# Designing a minibinder against ribosomal RNA small subunit methyltransferase G

How does a small protein grip a surface crowded with arginines? Each arginine offers a positive charge, hydrogen-bond donors and a hydrocarbon stem, and at this site they lie among acidic, aromatic and very small residues. Covering such a surface displaces water, a cost that new interactions must repay.

The target is ribosomal RNA small subunit methyltransferase G from Rhodobacterales, and the binder has 78 residues, with three helices joined by loops. All structures and binding outcomes here are computed predictions, and none comes from an experiment.

Target sequence: MSIISTHFDVSRETQDALDHLEVLVRKWNPRINLVAKSTLAALQDRHFADGIALIRYGEGVGKWVDLGSGGGFPGLVVAIIEGGKRPIKLIESDGRKCAFLATARRELGLSVEIVNSRIEAADPQRAEVISARALAPLPGLLEFSARHVAEDGALLFLKGANWRSEDLVARKNWEYDLEVFDNPAGTGSVILKIKNARRIKQ

Starting binder: LSAAERQALIDANLARLDVLTDEIFELFKGVDDGYDYDDYDYYYGNGYYYYDPANWTDEFRALLREFFATDEIVMDLR

Here is the predicted structure of the unmutated complex.
């Protein structure tokens, strides 16, 4: 019994798309390093489960932007589950990873926009939800997100054990409302949900 | 366009995408981004900025442009 089927209600269609994504990641990863080699054996139990858990906190039907999508985590999981319900955009600067994302989009039939650009160079997105994983420490994620988040938008970040120290550091220059959720699948990640982030004026 | 002609164009462009993918990977064969992405805090190793697009060659940019244009043709035909 997989961690996904144990902890989440996903449709057969969603599970089939996730299975197809796993095949694609396993095919491409030796060439472009989409995920850590050590996590390939547990793609569904870590990367997919993290994305599914995160999606629960993405409210509304407005634009969802995934920053530094990389190998598509959480961005492609978001596109699989939410792509028919809301606009999804993935911003990734590495053209090789964007080629993978485009291949996954085509093969899985996903409704998602892919932007091959640095986050700070892309046009501001006014996103209702911004997601990111393993892109930068929290202060850097706040910098990137401030450019792209809508006034009432939410930031959803996947973090590990060091999130408390990152929060402490970020609070030196930022104010924000923070909610923290454990991943029910026990992946070791937490989900930081942030709203109303603004820089502290000096 | 007939159904047979559309499918032939799709197949030709999918074959081109395979070639372009291999060419992109050959340009970066042996390039190491310097870390294992297993840990949520590995980004301290400069992962986001490791492959800055501003530093890429004109050849690589041309390959990416053709890749994305070819991909769009397939998506439009389907």
């Amino acid at each position: 019994m997989s961690i996904i089927s144990t902890h989440f209600d996903v449709s057969r269609e969603t599970q089939d798309a996730l299975d197809h994504l796993e095949v694609l990641v396993r095919k491409w990863n030796p060439r472009i390093n989409l995920v850590a080699k050590s996590t390939l054996a547990a793609l569904q139990d870590r990367h997919f489960a993290d994305g599914i858990a995160l999606i629960r906190y993405g409210e509304g039907v407005g634009k969802w932007v995934d920053l530094g999508s990389g190998g598509g985590f959480p961005g492609l999981v978001v596109a699989i589950i939410e792509g028919g319900k809301r606009p999804i955009k993935l911003i990734e600067s590495d053209g090789r990873k964007c080629a993978f994302l485009a291949t996954a989009r085509r093969e899985l039939g996903l409704s998602v926009e892919i932007v091959n650009s640095r986050i700070e160079a892309a046009d501001p997105q006014r996103a209702e939800v911004i997601s990111a994983r393993a892109l930068a420490p929290l202060p850097g994620l706040l910098e990137f997100s401030a450019r792209h988040v809508a006034e009432d938008g939410a930031l959803l970040f996947l973090k590990g054990a060091n999130w408390r120290s990152e929060d402490l550091v970020a609070r030196k220059n930022w104010e924000y409302d923070l909610e923290v959720f454990d991943n029910p699948a026990g992946t070791g990640s937490v989900i930081l949900k942030i709203k109303n982030a603004r820089r502290i004026k000096q | 366009l007939s159904a047979a002609e559309r499918q032939a164009l799709i197949d030709a462009n999918l074959a081109r995408l395979d070639v372009l993918t291999d060419e992109i990977f050959e340009l970066f064969k042996g390039v190491d981004d310097g870390y294992d992405y297993d840990d949520y805090d590995y980004y301290y190793g400069n992962g986001y900025y490791y492959y800055d697009p501003a530093n890429w060659t004109d050849e690589f940019r041309a390959l990416l442009r053709e890749f994305f244009a070819t991909d769009e043709i397939v998506m439009d035909l389907r």

Each step mutates the template, meaning the best design so far. Target residues are labelled as such, and all others belong to the binder.

## The central loop and the flanking helices

Step 1. What does Y51Q/V74D do to the starting design?

Result: The variant is expected to be a far weaker binder and is dropped. In the template, Tyr51 of the central loop rests on target Arg96, and Val74 of helix 3 on target Arg106. The variant cannot be placed reliably, so lost packing against these arginines is only a possible cause.

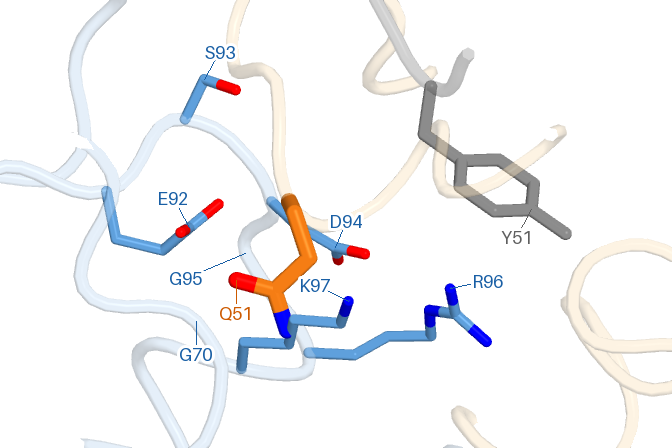
Y51Q laid onto the earlier pose near target Ser93, Asp94 and Arg96, with the old side chain gray, the new one orange and target residues blue. Each close-up shows one of several predicted models, with close polar atoms joined by dashes; the text follows the consensus of the predictions, so the two can differ.

Step 2. How does the loop pair N55Q/W56F fare?

Result: A stronger binder is expected, and it becomes the template. Asn55 has no stable partner, whereas the longer Gln55 reaches target Asp94 and hydrogen-bonds to the backbone of target Gly95. Phe56 gives up the packing of Trp56 on those same residues. The binder also shifts, bringing Tyr43 onto target Arg46, so the gain may arise partly elsewhere.

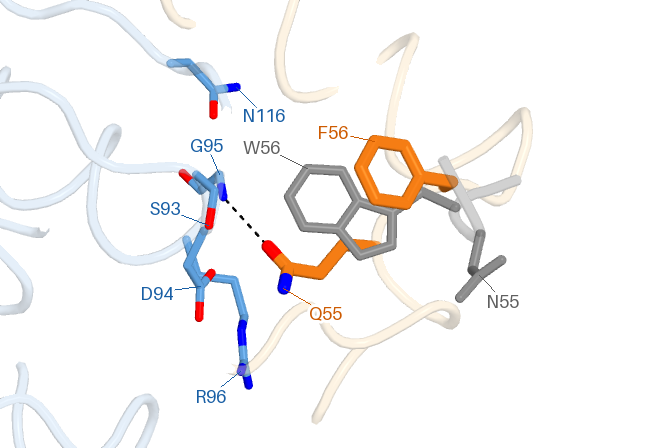
N55Q and W56F beside target Asp94, Gly95 and Arg96.

Step 3. What follows from enlarging two helical side chains with F25W/L64F?

Result: Predicted binding is about the same, and the template stays. In helix 1, Trp25 keeps the contacts of Phe25 with target Trp28 and Arg31 and adds target Lys27. In helix 3, Phe64 remains on target Gly95 and reaches target Arg96, which Phe60 leaves. Gains and losses may cancel.

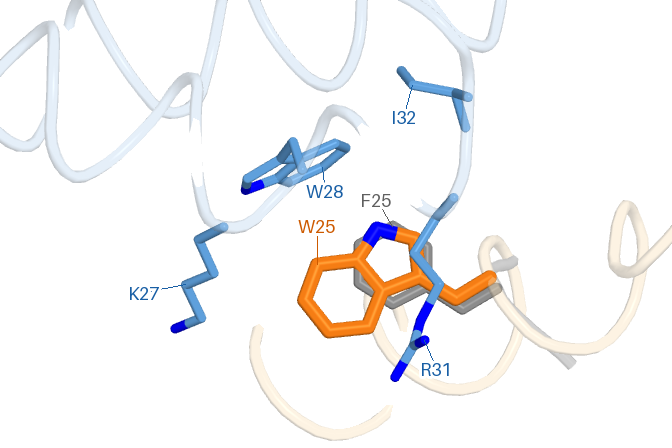
F25W with target Lys27, Trp28, Arg31 and Ile32.

Step 4. What about L17E/D38I, which adds one charge and removes another?

Result: This pair is expected to make a much weaker binder. Leu17 of helix 1 lies against target Arg106, while loop residue Asp38 only grazes target Ala36. Glutamate could in principle pair with the arginine, but no dependable bound arrangement emerges to show what either new residue does.

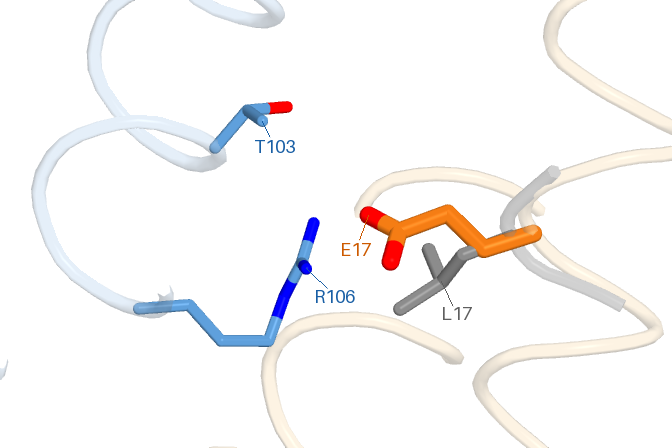
L17E laid onto the earlier pose, with target Thr103 and Arg106.

Step 5. How does the template respond to F25E/Y48E/F68W?

Result: Expected binding falls sharply. Phe25 ordinarily covers target Trp28 and Arg31, loop residue Tyr48 brushes target Leu135, and Phe68 of helix 3 sits on target Cys98, Ala99 and Ala102. The variant's placement is uncertain. Charge at a packing position or excess bulk over small residues could be responsible.

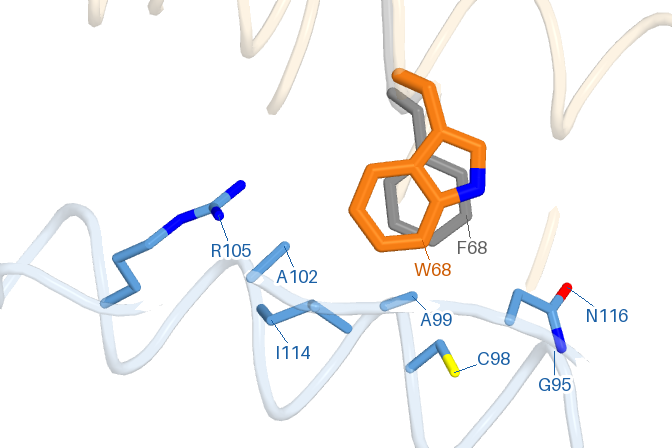
F68W with target Cys98, Ala99, Ala102 and Arg105.

## The middle helix and its adjoining loops

Step 6. What is the effect of Y43D/D71N?

Result: The variant is expected to be a comparable binder and is not kept. Tyr43 of helix 2 contacts target Arg46, His47, Asp50 and Arg133, whereas Asp43 meets target Pro137 in a shifted pose. In helix 3, Asn71 hydrogen-bonds to target Arg106, replacing the salt bridges of Asp71 to target Arg105 and Arg106. Glu72 now pairs with target Arg105, perhaps compensating.

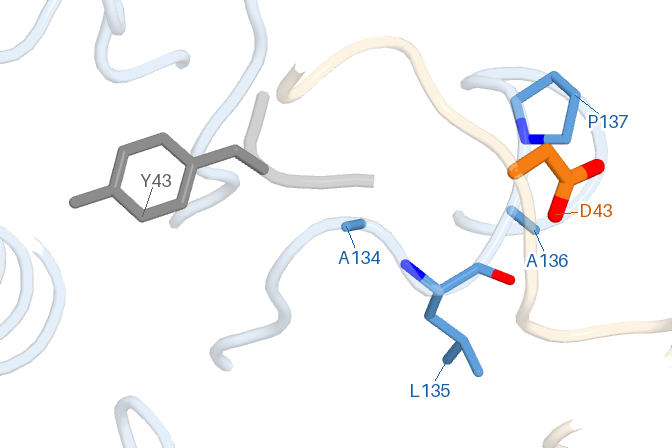
Y43D near target Ala134 to Pro137, with the old binder laid onto the new pose.

Step 7. Where does Y37L/D38F lead?

Result: It leads to a weaker predicted binder. Loop residue Tyr37 lies along target Asn33 to Ala36, with Asp38 at the fringe. Neither Leu37 nor Phe38 holds on to the target, suggesting that these nonpolar groups bring nothing to replace the tyrosine's packing.

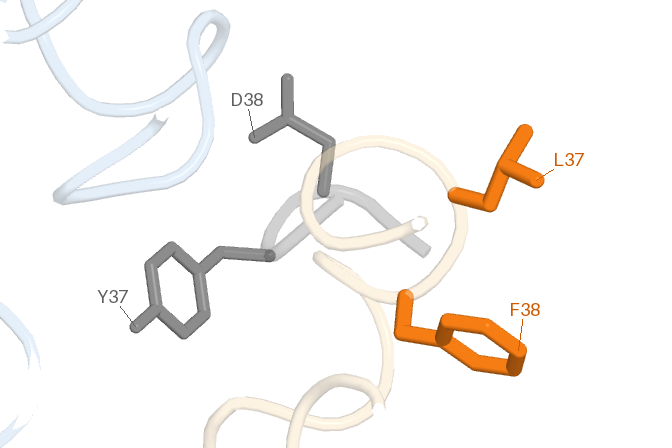
Y37L and D38F, with the old binder laid onto the new pose and no target residue close enough to draw.

Step 8. What do N46S/Y51F change in the central loop?

Result: The design is expected to be a stronger binder, and both mutations join the template. Tyr51 only skims target Ser93 and Arg118. Phe51 forms backbone hydrogen bonds with them and packs against target Asp94 and Arg96, so losing the hydroxyl may let the loop settle closer. Position 46 moves from target Pro137 to Glu166 and may also contribute.

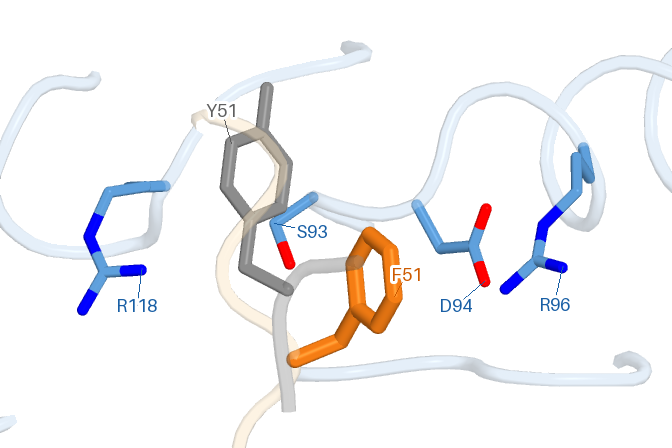
Y51F among target Ser93, Asp94, Arg96 and Arg118.

Step 9. How does T21I/F51Y compare?

Result: A weaker binder is expected. Ile21 in helix 1 touches target Trp28 just as threonine does, but the restored Tyr51 loses the contacts of Phe51 as the binder moves. This points toward the hydroxyl, without excluding an effect of Ile21.

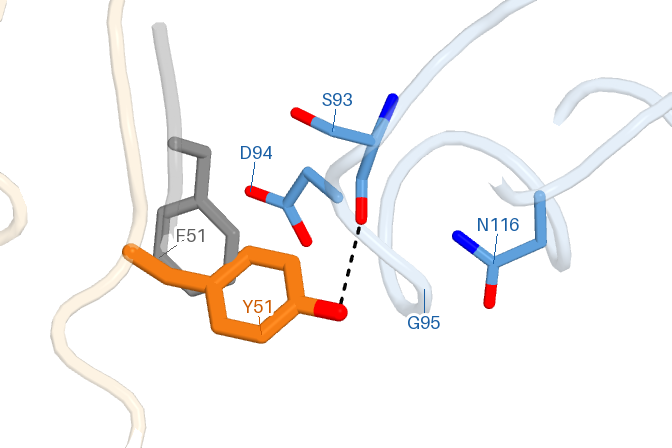
F51Y near target Ser93, Asp94 and Gly95, with the old binder laid onto the new pose.

Step 10. What happens when I24A/G45F shrinks one residue and enlarges another?

Result: Predicted binding weakens. Ile24 of helix 1 and loop residue Gly45 lightly touch target Arg96 and Lys159, respectively, and neither replacement finds a partner. The pose changes, taking Tyr43 off target His47 and Arg133. Glycine may allow a bend that phenylalanine resists.

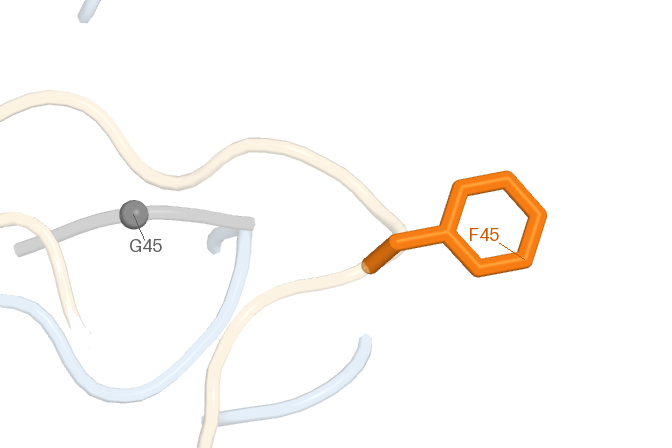
G45F, with the old binder laid onto the new pose and no target residue within drawing range.

## The arginine contacts and the aromatic middle

Step 11. What comes of L14E/Y37W/M75D?

Result: The variant is expected to be a far weaker binder. Leu14 of helix 1 and Met75 of helix 3 both press on target Arg106. Glu14 hardly reaches it, and Asp75 loses contact. Trp37 extends the loop's packing from target Asn33 to Val35 and Ala36, yet the design suffers, suggesting that this arginine needs nonpolar cover at these positions.

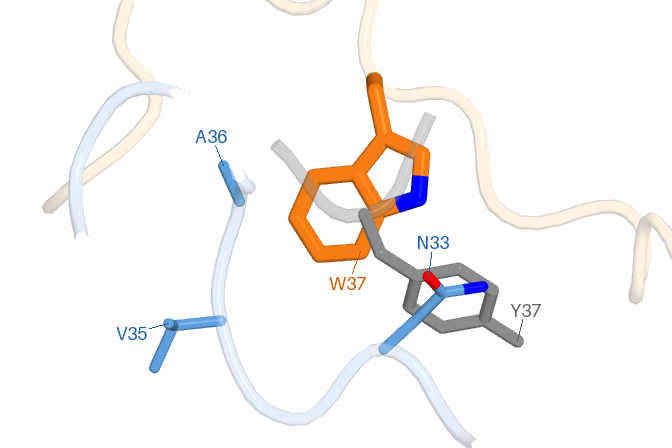
Y37W with target Asn33, Val35 and Ala36, the old binder laid onto the new pose.

Step 12. How does Y40E/S46W/F51K affect the interface?

Result: The expectation is a weaker binder. Glu40 in helix 2 gains a salt bridge to target Arg46 where Tyr40 has no lasting contact, and position 46 trades target Glu166 for Pro137. Lys51, however, keeps none of the interactions of Phe51, possibly because its charge is unwelcome near target Arg96 and Arg118.

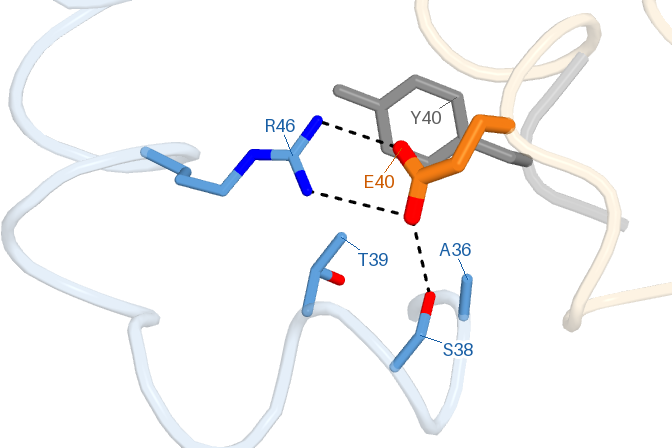
Y40E with target Ala36, Ser38, Thr39 and Arg46.

Step 13. What does Y43D/F51Y/F67Y produce?

Result: It produces a much weaker predicted binder. Asp43 loses the tyrosine's hydrogen bonds to target Arg46 and Asp50 and lands near the like-charged target Glu166. Tyr51 stays by target Ser93 and Asp94 but leaves the arginines. Tyr67 in helix 3 keeps target Ala99 and hydrogen-bonds to target Thr103. Since Y43D is tolerated in step 6, any penalty from it seems to depend on context.

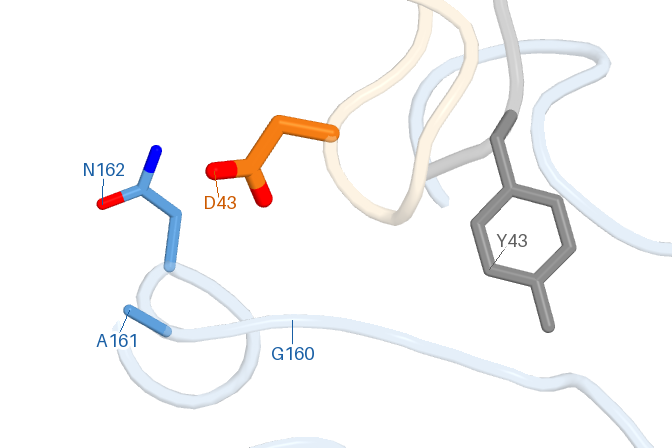
Y43D near target Gly160, Ala161 and Asn162, with the old binder laid onto the new pose.

Step 14. What if F51H/F68L replaces two phenylalanines?

Result: Binding is expected to be weaker. Of the contacts at position 51, histidine retains only the backbone hydrogen bond to target Arg118. Leu68 scarcely reaches target Cys98 and Ala102, which Phe68 covers. Both replacements probably offer too little nonpolar surface.

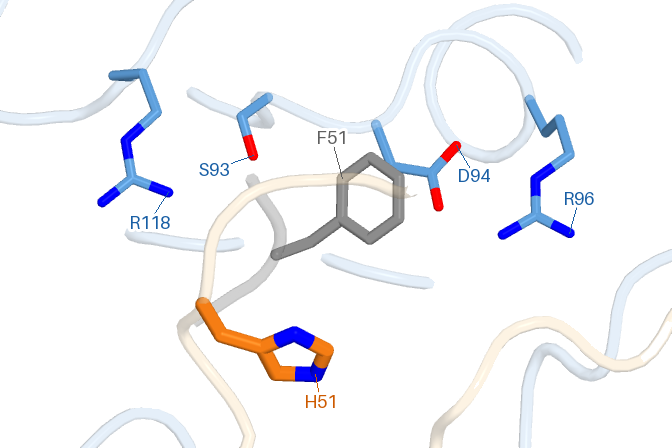
F51H with target Ser93, Asp94, Arg96 and Arg118.

Step 15. How does L14Y/D52N turn out?

Result: A far weaker binder is expected. Tyr14 still rests on target Arg106, as leucine does, but neutral Asn52 loses the loop's salt bridge from Asp52 to target Arg118. That charge may anchor the loop, although the bulkier Tyr14 could also drive the accompanying change of pose.

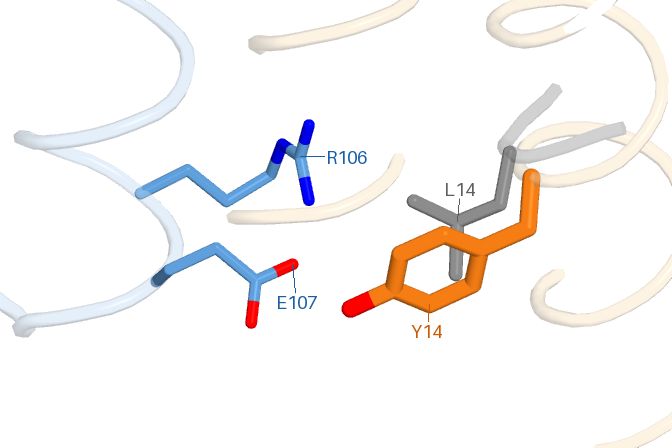
L14Y beside target Arg106 and Glu107.

## Around target Trp28, Arg96 and Ala99

Step 16. What do the two histidines of F25H/Y43H do?

Result: They are expected to give a weaker binder. Phe25 spans target Trp28, Arg31 and Ile32, while His25 keeps only the arginine. His43 abandons the tyrosine's site around target Asp50, and Tyr44 also leaves that aspartate. At position 25, a smaller, more polar ring plausibly suits the nonpolar neighbours less well.

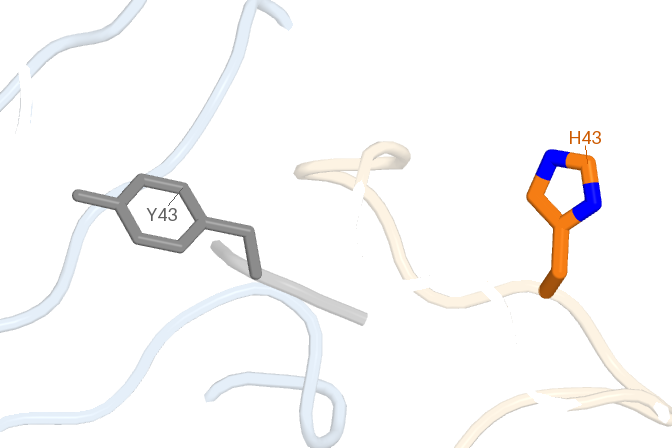
Y43H, with the old binder laid onto the new pose and no target residue near enough to show.

Step 17. What is the outcome of F51E/F67S?

Result: Predicted binding drops steeply. Glu51 forms a salt bridge with target Arg118 but forfeits the packing and backbone hydrogen bonds of Phe51. Ser67 does not reach target Ala99 as Phe67 does. The new charge pair apparently cannot make up for the missing rings.

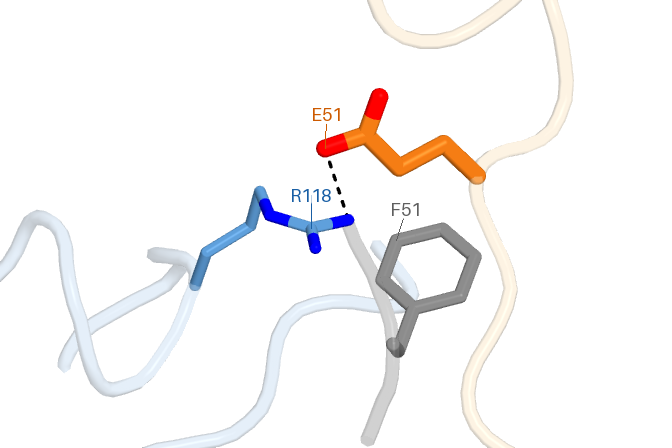
F51E and target Arg118, with the old binder laid onto the new pose.

Step 18. What does D32P/Y42D/F60Q bring?

Result: This variant is expected to be a stronger binder and becomes the template. Unlike the unengaged Asp32, Pro32 makes a backbone hydrogen bond to target Arg96, as does its neighbour Val31. Gln60 in helix 3 releases that arginine from the packing of Phe60, while position 42 still only grazes target Ala134. Proline may steady the loop, but the mutations' effects cannot be separated.

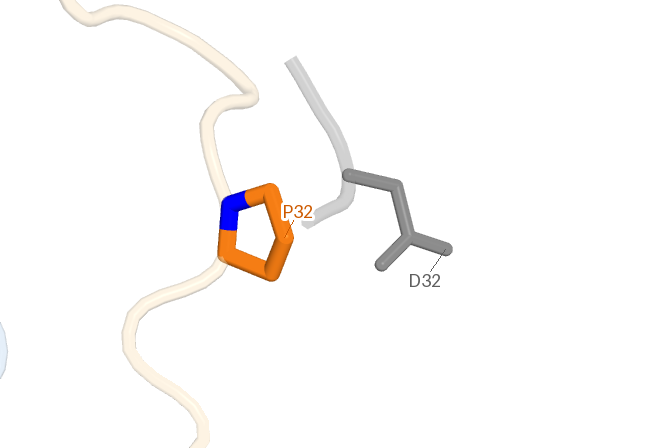
D32P, with the old binder laid onto the new pose and no target residue close enough to draw.

## The whole interface

The best design comes from step 18 and carries D32P/Y42D/N46S/Y51F/N55Q/W56F/F60Q. It is expected to be a far stronger binder than the start, and its interface is predicted with confidence.

Final binder: LSAAERQALIDANLARLDVLTDEIFELFKGVPDGYDYDDYDDYYGSGYYYFDPAQFTDEQRALLREFFATDEIVMDLR

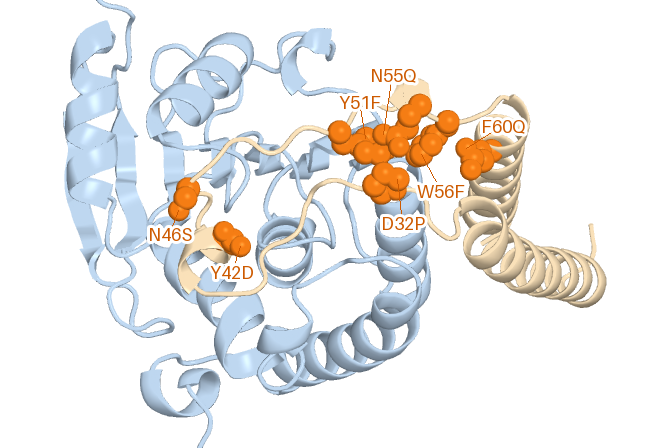
The final complex, with the target pale blue, the binder pale orange and side chains that differ from the start as orange spheres.

Every step changes several residues, so preferences at single positions are inferences. On the outer helices, the predictions favor nonpolar packing. Leu14, Leu17, Val74 and Met75 surround target Arg106, while Asp71 supplies salt bridges that appear replaceable. Position 25 suits a large aromatic ring against target Trp28 and Arg31, and Phe67 and Phe68 cover the small residues around target Ala99.

In the middle of the binder, they favor phenylalanine at 51, beside target Ser93 and Asp94, and retaining aspartate at 52, although its salt bridge is not among the final contacts. Tyr40, Tyr43, Tyr44 and Tyr48 combine packing with hydrogen bonds, including those of Tyr43 and Tyr44 to target Asp50. The backbone at Val31 and Pro32 engages target Arg96.

The predictions argue against putting acids at the nonpolar positions merely because arginines are near, shrinking the rings at 25, 67 and 68, or adding bulk at Gly45. They favor designs that keep this packing intact and add hydrogen bonds from the loops.